Editing a nanobody against a shark-type S100 protein

The target, an S100-A1-like protein from Selachii: MSFELSQVNCALQTLLKVFKDAASSDNDKTTLNRKELYDLIQNQLPSIVQDDFDERFEGFYSCLEGGSNSKVNFKEFMCLLATIVVCREEQS

The starting binder, a 114-residue nanobody: DVQLQESGGGLVQAGGSLRLSCAASGSIADFIAIGWWRQAPGKEREFVARIFRPDGPKLADSVKGRFTISIDSAENTLALQMNRLKPEDTAVYYCFAFRYYLYWGQGTQVTVSS

Predicted complex (target, then binder):
């Protein structure tokens, strides 16, 4: 069987794999804790890290019910990535 | 810059109701999250309620069943309907909005007398 994967489909599969690989426990494979999420961003998007990223990251957690102890699901992870991309585009 | 302005605070007797509003200088639709925190004298800020676009509204356990959060798209405002108020709800209520930075309003005082 031949598979033709679009660029968007490939990107989504990569993002899902990166998210799942960063999740550290069987019961929490669907979520990232704060450290896992921060390390993932720092390792995968080093060119995004700017003087104010820590402030933006803290702001993201202020939106979550559990604050700094919140776990982040894939949907929330994708939302954070979207804010990073939009912020970068507007600052350029 | 995003500017947020709260209104609707005041003095109310226990059991009463208040409706807080938060007006934003930009389109509320552009924020991924918008909501309310509160701070009682001598205490740290406490989460009250937020709308997180992927998941919808979430309220703190202490206010569930009494408070309702909503967006009025026509007015471009966030609202917090507060029913069956208790003295413990006395605080300064802050509107917040997040896109890629976190923005805060100046706060509005809510005082619930026993």
């Amino acid at each position: 069987m031949s598979f033709e994967l679009s660029q968007v489909n490939c990107a989504l599969q990569t993002l899902l794999k990166v998210f799942k690989d960063a999740a550290s426990s069987d019961n929490d494979k669907t979520t990232l804790n704060r450290k896992e999420l921060y390390d993932l961003i720092q390792n995968q998007l080093p060119s995004i890290v700017q003087d104010d990223f820590d402030e933006r990251f803290e702001g993201f957690y202020s939106c979550l019910e559990g604050g700094s102890n919140s776990k982040v699901n894939f949907k929330e992870f994708m939302c954070l990535l979207a804010t990073i991309v939009v912020c970068r585009e507007e600052q350029s | 810059d995003v500017q947020l302005q709260e209104s609707g605070g005041g003095l109310v007797q226990a059991g009463g109701s208040l409706r807080l509003s938060c007006a934003a200088s930009g389109s509320i639709a552009d924020f991924i999250a918008i909501g309310w925190w509160r701070q009682a004298p001598g205490k740290e800020r406490e989460f009250v309620a937020r709308i997180f676009r992927p998941d919808g509204p979430k309220l703190a356990d202490s206010v569930k069943g009494r408070f309702t959060i909503s967006i009025d798209s026509a007015e471009n405002t966030l609202a917090l309907q507060m029913n069956r108020l208790k003295p413990e709800d006395t605080a300064v209520y802050y509107c917040f909005a997040f896109r890629y930075y976190l923005y805060w309003g100046q706060g509005t005082q809510v005082t619930v007398s026993s």

The site lay mostly on two helical stretches of the target. One carried Arg56, Gly59, Phe60 and Cys63, and the other ran from Lys75 to Gln91, with the loop residues Leu64 and Glu65 between them. The binder met it with all three CDR loops and some framework. Numbering is sequential along each chain rather than by an antibody scheme, and every edited residue is the binder's. All structures and binding changes here were computed, not measured, and reflect how a prediction rated each variant's interface.

The first trial was Ile32→Leu in CDR1, where isoleucine rested against the target's Cys79. When introduced into this binder, it had essentially no effect on predicted binding. Leucine kept Cys79 and also reached Phe60, with no evident benefit, so the starting sequence remained the working design.

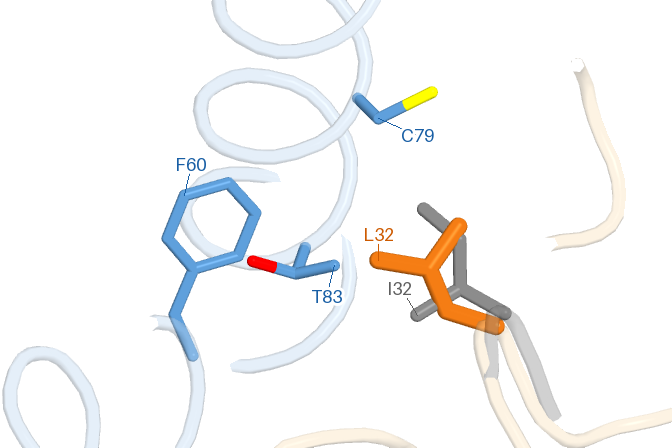
Ile32→Leu beside the target's Phe60, Cys79 and Thr83, with the old side chain gray, the new one orange and target residues blue. Only one of the repeated predictions is pictured each time, with dashes for its possible hydrogen bonds; the text goes by what most predictions agree on, which may be fewer bonds.

Next came Ile34→Val + Arg53→Gly + Gly56→Glu, at three CDR positions with no steady target contact. Together they brought an improvement in predicted binding and became the working design. The new residues made no steady contact either, but the binder's Arg50 gained a salt bridge to the target's Glu76, and its Phe52 gained Cys63 and Leu64, while some other CDR2 contacts faded. The loop may have resettled, though no single edit can be credited.

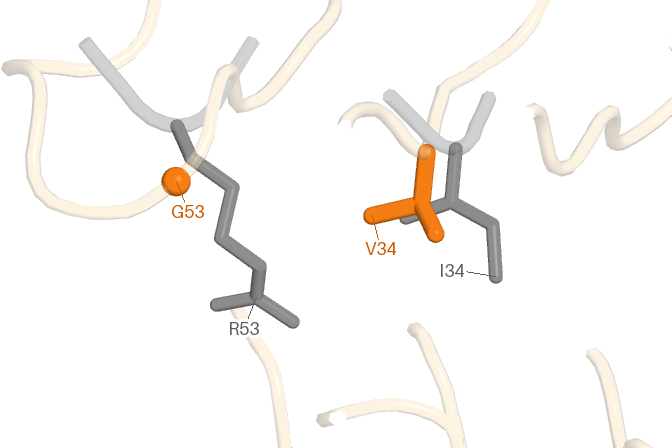
Ile34→Val and Arg53→Gly, with no target residue near enough to draw.

Pro54→Ala changed a CDR2 residue that by then had no steady hold on the target. In comparison to the working design, predicted affinity was about the same. Alanine also stayed clear of the target, and the edit was not kept.

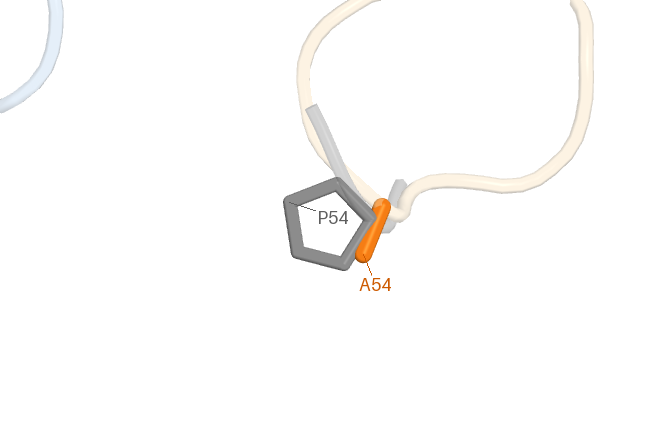
Pro54→Ala, with no target residue near enough to draw.

Tyr100→His + Leu102→Pro moved to CDR3. The tyrosine lay against the target's Arg56, Thr83, Val86 and Cys87 and hydrogen-bonded to Glu90, while the leucine touched Gly59. Grafting the pair onto the working design greatly loosened its predicted grip, leaving no reliable model of the complex. A smaller ring or proline's backbone constraint could have been responsible.

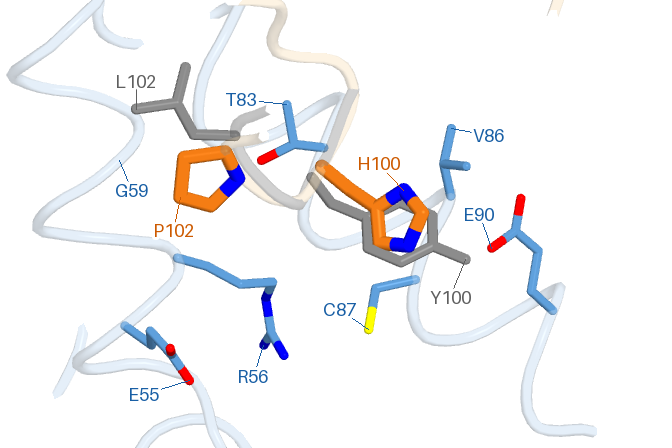
Tyr100→His + Leu102→Pro near the target's Arg56, Gly59, Thr83, Cys87 and Glu90.

Tyr100→Val replaced the same tyrosine alone, with its broad packing and its bond to the target's Glu90. Predicted binding was severely impaired, and the binder could not be placed with confidence. Valine is short, branched near the backbone and unable to form side-chain hydrogen bonds, any of which might suit this partly polar patch poorly.

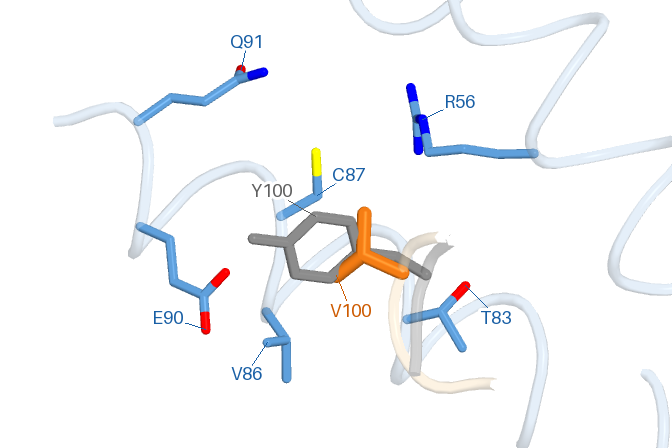
Tyr100→Val near the target's Arg56, Thr83, Val86, Cys87 and Glu90.

Arg99→Phe replaced the CDR3 residue that formed a salt bridge with the target's Glu90. The result was a steep decline in predicted binding, with no trustworthy pose. A neutral ring cannot pair with a carboxylate, so the lost charge is a plausible cause.

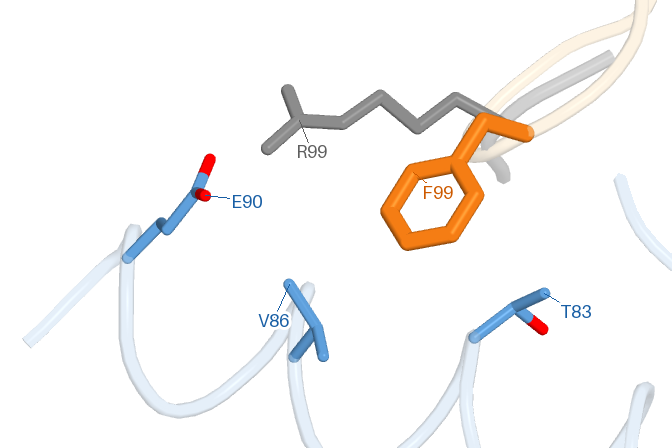
Arg99→Phe near the target's Thr83, Val86 and Glu90.

Phe52→Pro altered a CDR2 ring nestled among the target's Phe60, Cys63, Leu64 and Glu76. Compared with the working design, the variant showed a large loss of predicted affinity and no dependable binding position. Proline probably could not fill this largely hydrophobic space, and may also have bent the loop.

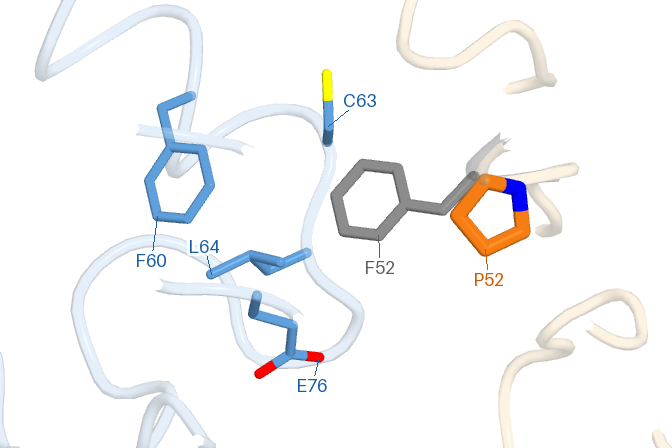
Phe52→Pro near the target's Phe60, Cys63, Leu64 and Glu76.

Tyr100→Ile + Leu102→Met returned to the tyrosine spanning the target's Arg56 and Glu90 and the leucine over Gly59. Grafting them on weakened the modelled grip drastically, and the pose became uncertain. Isoleucine shares valine's branching and lack of polarity, so it may have shared its problem, although methionine's part cannot be separated.

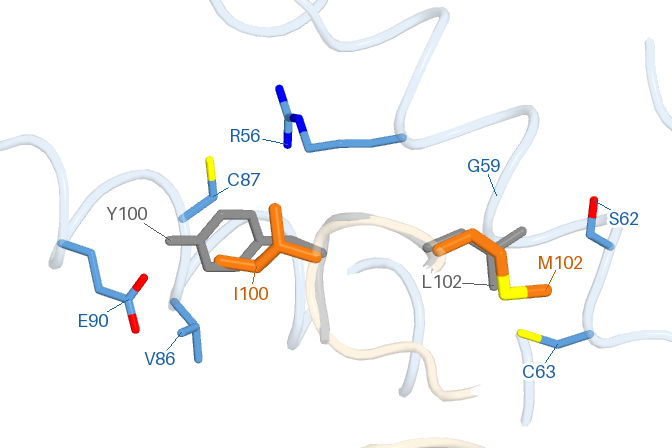
Tyr100→Ile + Leu102→Met near the target's Arg56, Gly59, Ser62, Cys87 and Glu90.

Phe98→Met changed a CDR3 ring that covered the target's Gly59, Phe60, Cys63 and Thr83. In this binder, it badly impaired predicted binding, and no convincing complex emerged. Glycine leaves an open patch on a helix, which a flat, rigid ring likely covers better than a flexible chain.

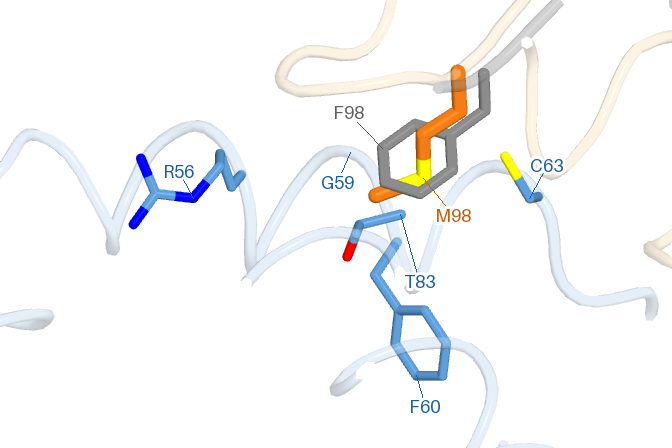
Phe98→Met near the target's Arg56, Gly59, Phe60, Cys63 and Thr83.

Tyr101→Pro replaced a CDR3 tyrosine that hydrogen-bonded to the target's Asp52 and Gln91 and leaned on Asp52, Glu55 and Arg56. What followed was a sharp fall in predicted binding, with the docking left unresolved. Proline has neither the hydroxyl nor the reach, and it restricts the backbone, so several causes are possible.

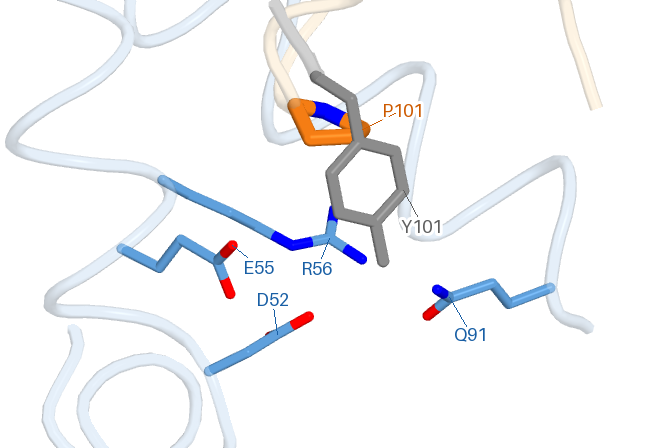
Tyr101→Pro near the target's Asp52, Glu55, Arg56 and Gln91.

Phe52→Trp enlarged the ring that sat against the target's Phe60, Cys63, Leu64 and Glu76. Relative to the working design, it showed a loss of predicted affinity. Tryptophan kept the first three contacts and traded Glu76 for Cys79, while the binder's Lys58 settled onto Glu65. The bulkier ring seems to have fitted less well, despite similar chemistry.

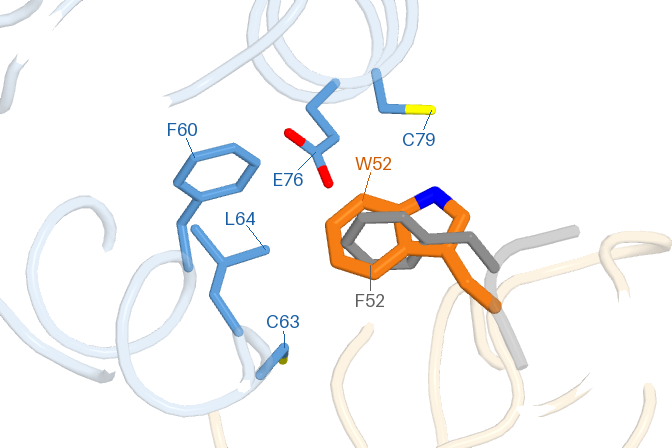
Phe52→Trp near the target's Phe60, Cys63, Leu64, Glu76 and Cys79.

Phe52→His + Lys58→Arg + Phe96→Trp changed that ring again, along with a CDR2 lysine that grazed the target's Glu65 and a CDR3 phenylalanine on Cys63. Adding all three greatly loosened the predicted grip, and no pose could be trusted. A polar histidine in a greasy spot is one suspect, and crowding by tryptophan is another.

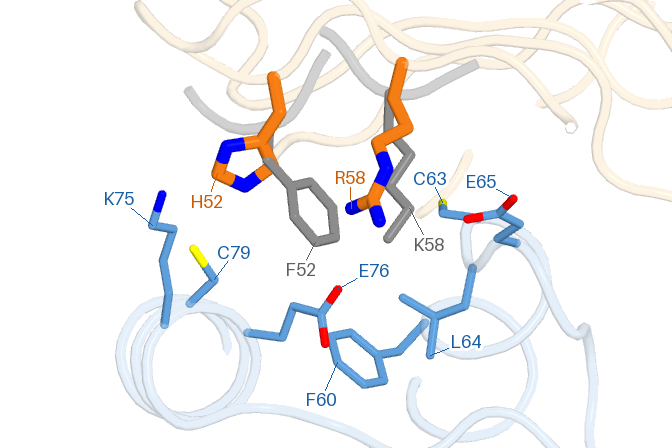
Phe52→His and Lys58→Arg near the target's Phe60, Cys63, Leu64, Glu65 and Glu76.

Arg50→Asn replaced the CDR2 arginine that was salt-bridged to the target's Glu76. When introduced, it improved predicted binding and was carried forward. Asparagine hydrogen-bonded to the backbone of the target's Cys63, as arginine had in the starting design, and the binder's Asp55 ended up near the like-charged Glu76. A compact, neutral side chain may make that backbone bond cheaply enough to outweigh the less favorable charges.

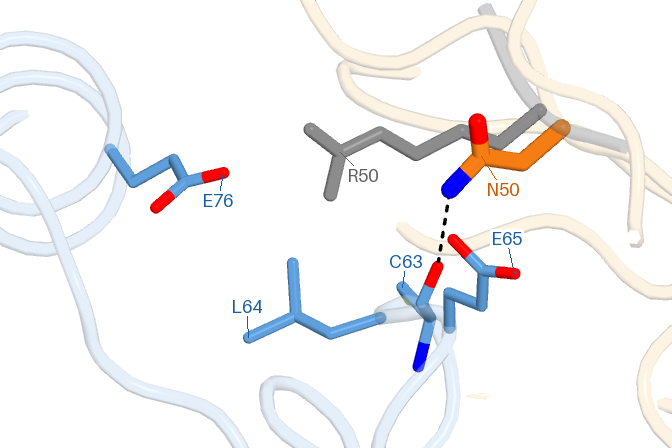
Arg50→Asn near the target's Cys63, Leu64, Glu65 and Glu76.

Ile32→Leu was tried again, with isoleucine now touching both Cys79 and Thr83 of the target. This time it gave a decline in predicted binding. Leucine held only Cys79, whereas earlier it had added a contact, which suggests that the worth of this small shape change depended on its surroundings.

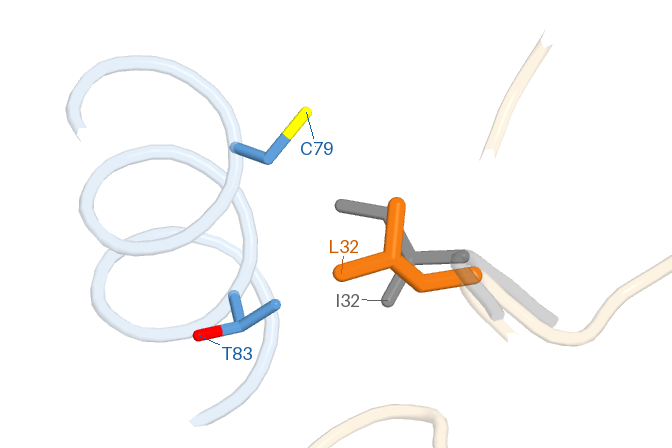
Ile32→Leu near the target's Cys79 and Thr83.

Asp55→Ser + Phe96→Asp replaced a CDR2 aspartate, salt-bridged to the target's Lys75 and close to Glu76, and the phenylalanine on Cys63. Against the working design, predicted affinity was far lower. Serine only brushed Lys75, and the new aspartate scarcely met Ser62 and Cys63. The binder's framework Trp37 gained some packing but lost its hydrogen bond to the Ser62 backbone. Putting a charge where a ring had packed may have been costly, though the edits were not separated.

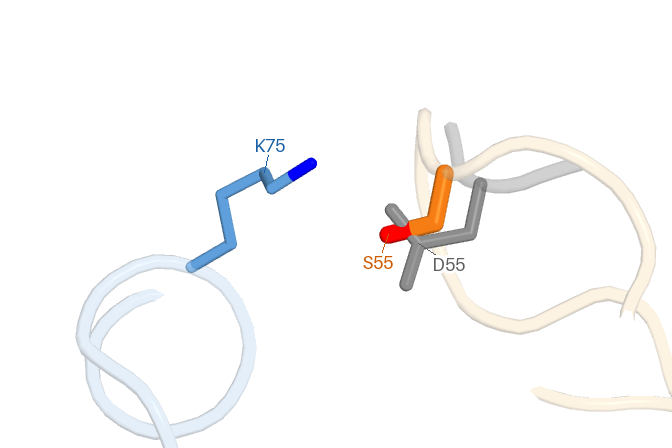
Asp55→Ser beside the target's Lys75.

Ala33→Ile enlarged a CDR1 residue that touched the target's Cys63. Grafting it onto the working design improved the predicted grip, and it was kept. Isoleucine reached Phe60 as well as Cys63, and the binder's Ile32 gained Leu80, although its Phe52 gave up Cys63 and Cys79. The larger side chain probably filled spare hydrophobic room.

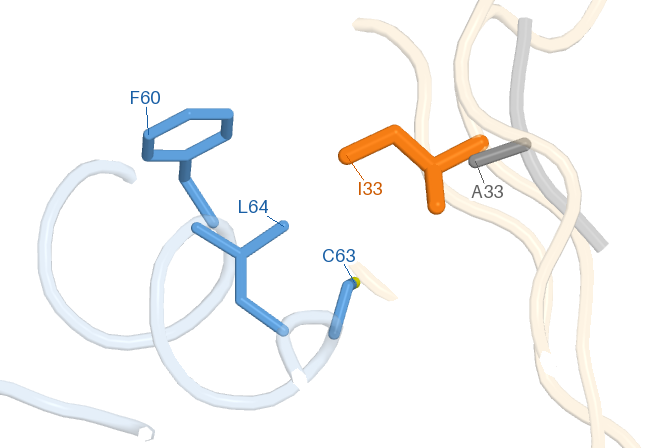
Ala33→Ile near the target's Phe60, Cys63 and Leu64.

Phe52→Gly removed the side chain then lying on the target's Phe60, Leu64 and Glu76. Predicted binding was heavily impaired, with no credible pose. Taken with proline and tryptophan, this suggests the space needs filling by something close to phenylalanine in size and shape.

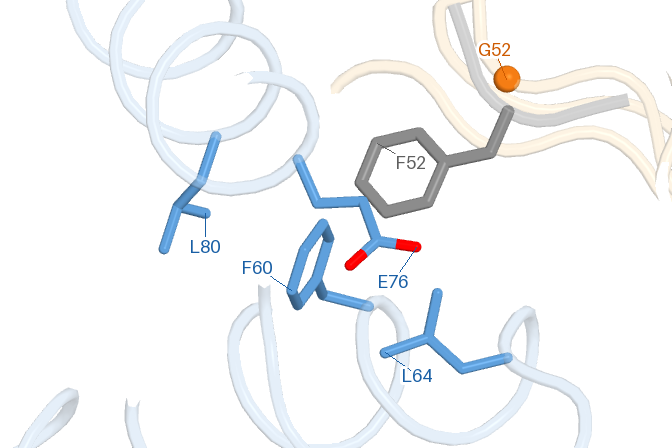
Phe52→Gly near the target's Phe60, Leu64, Glu76 and Leu80.

Pro54→Gly + Asp55→Ser changed a proline now resting on the target's Lys75 and Cys79, and the aspartate that paired with Lys75 while touching Glu76. The pair produced no real shift in predicted binding and was not adopted. Neither new residue kept a steady contact, so this edge appears to matter little, perhaps because attraction and repulsion offset each other. That also points toward Phe96→Asp as the likelier cause of the earlier drop.

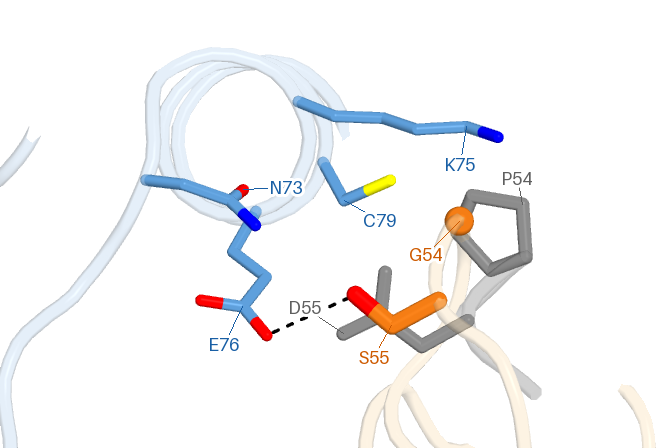
Pro54→Gly + Asp55→Ser near the target's Asn73, Lys75, Glu76 and Cys79.

Lys58→Val + Tyr100→Gln replaced the lysine that skimmed the target's Glu65 and the tyrosine, which by now packed on Arg56 and Cys87 without its Glu90 bond. In comparison to the working design, the variant gained predicted affinity and was kept. Valine packed against Glu65, and glutamine retained only Cys87. Unbranched near the backbone and polar, glutamine may fit where valine and isoleucine had not, but the background had also changed, and either edit could account for the gain.

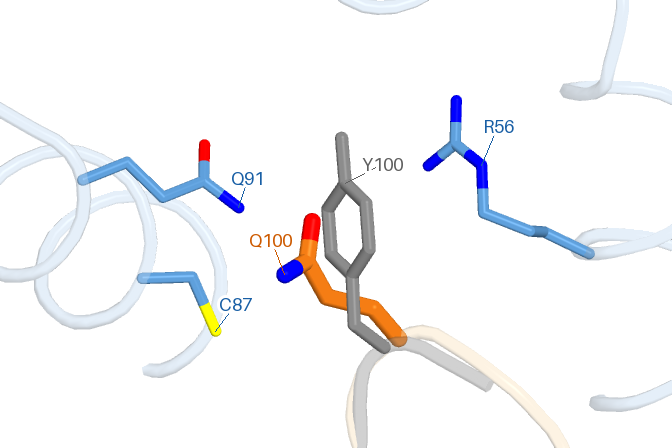
Tyr100→Gln near the target's Arg56, Cys87 and Gln91.

That variant was the best overall, with a confidently modelled interface and far better predicted binding than the start. It carried Ala33→Ile + Ile34→Val + Arg50→Asn + Arg53→Gly + Gly56→Glu + Lys58→Val + Tyr100→Gln.

The final sequence: DVQLQESGGGLVQAGGSLRLSCAASGSIADFIIVGWWRQAPGKEREFVANIFGPDEPVLADSVKGRFTISIDSAENTLALQMNRLKPEDTAVYYCFAFRQYLYWGQGTQVTVSS

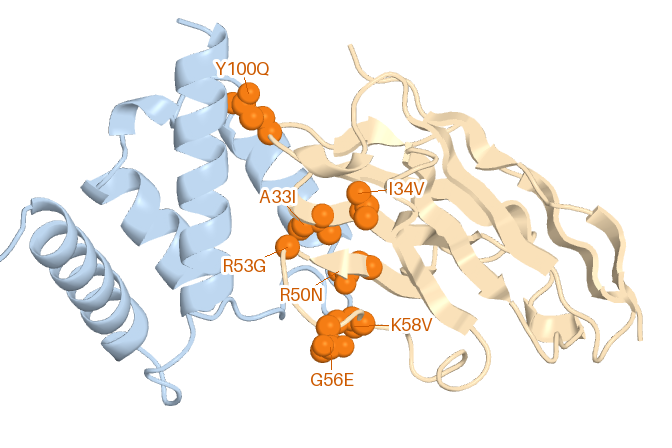
The whole final complex, with the target pale blue, the binder pale orange and side chains that differ from the start as orange spheres.

The predictions favor a binder that closely covers the target's hydrophobic patch around Phe60, Cys63 and Leu64, using phenylalanines at binder positions 52 and 98, probably another at 96, and isoleucines at 32 and 33. Around that core they favor a compact Asn50 bonding to the target's Cys63 backbone, Arg99 paired with the target's Glu90, and Tyr101 reaching the target's Asp52 and Arg56. Binder position 100 accepted tyrosine, or glutamine alongside Val58, while 54 and 55 were forgiving. The predictions argue against shrinking or enlarging Phe52, trading Phe98 for a flexible chain, making Arg99 hydrophobic, putting proline at 101 or a branched hydrophobic residue at 100, and probably placing a charge at 96.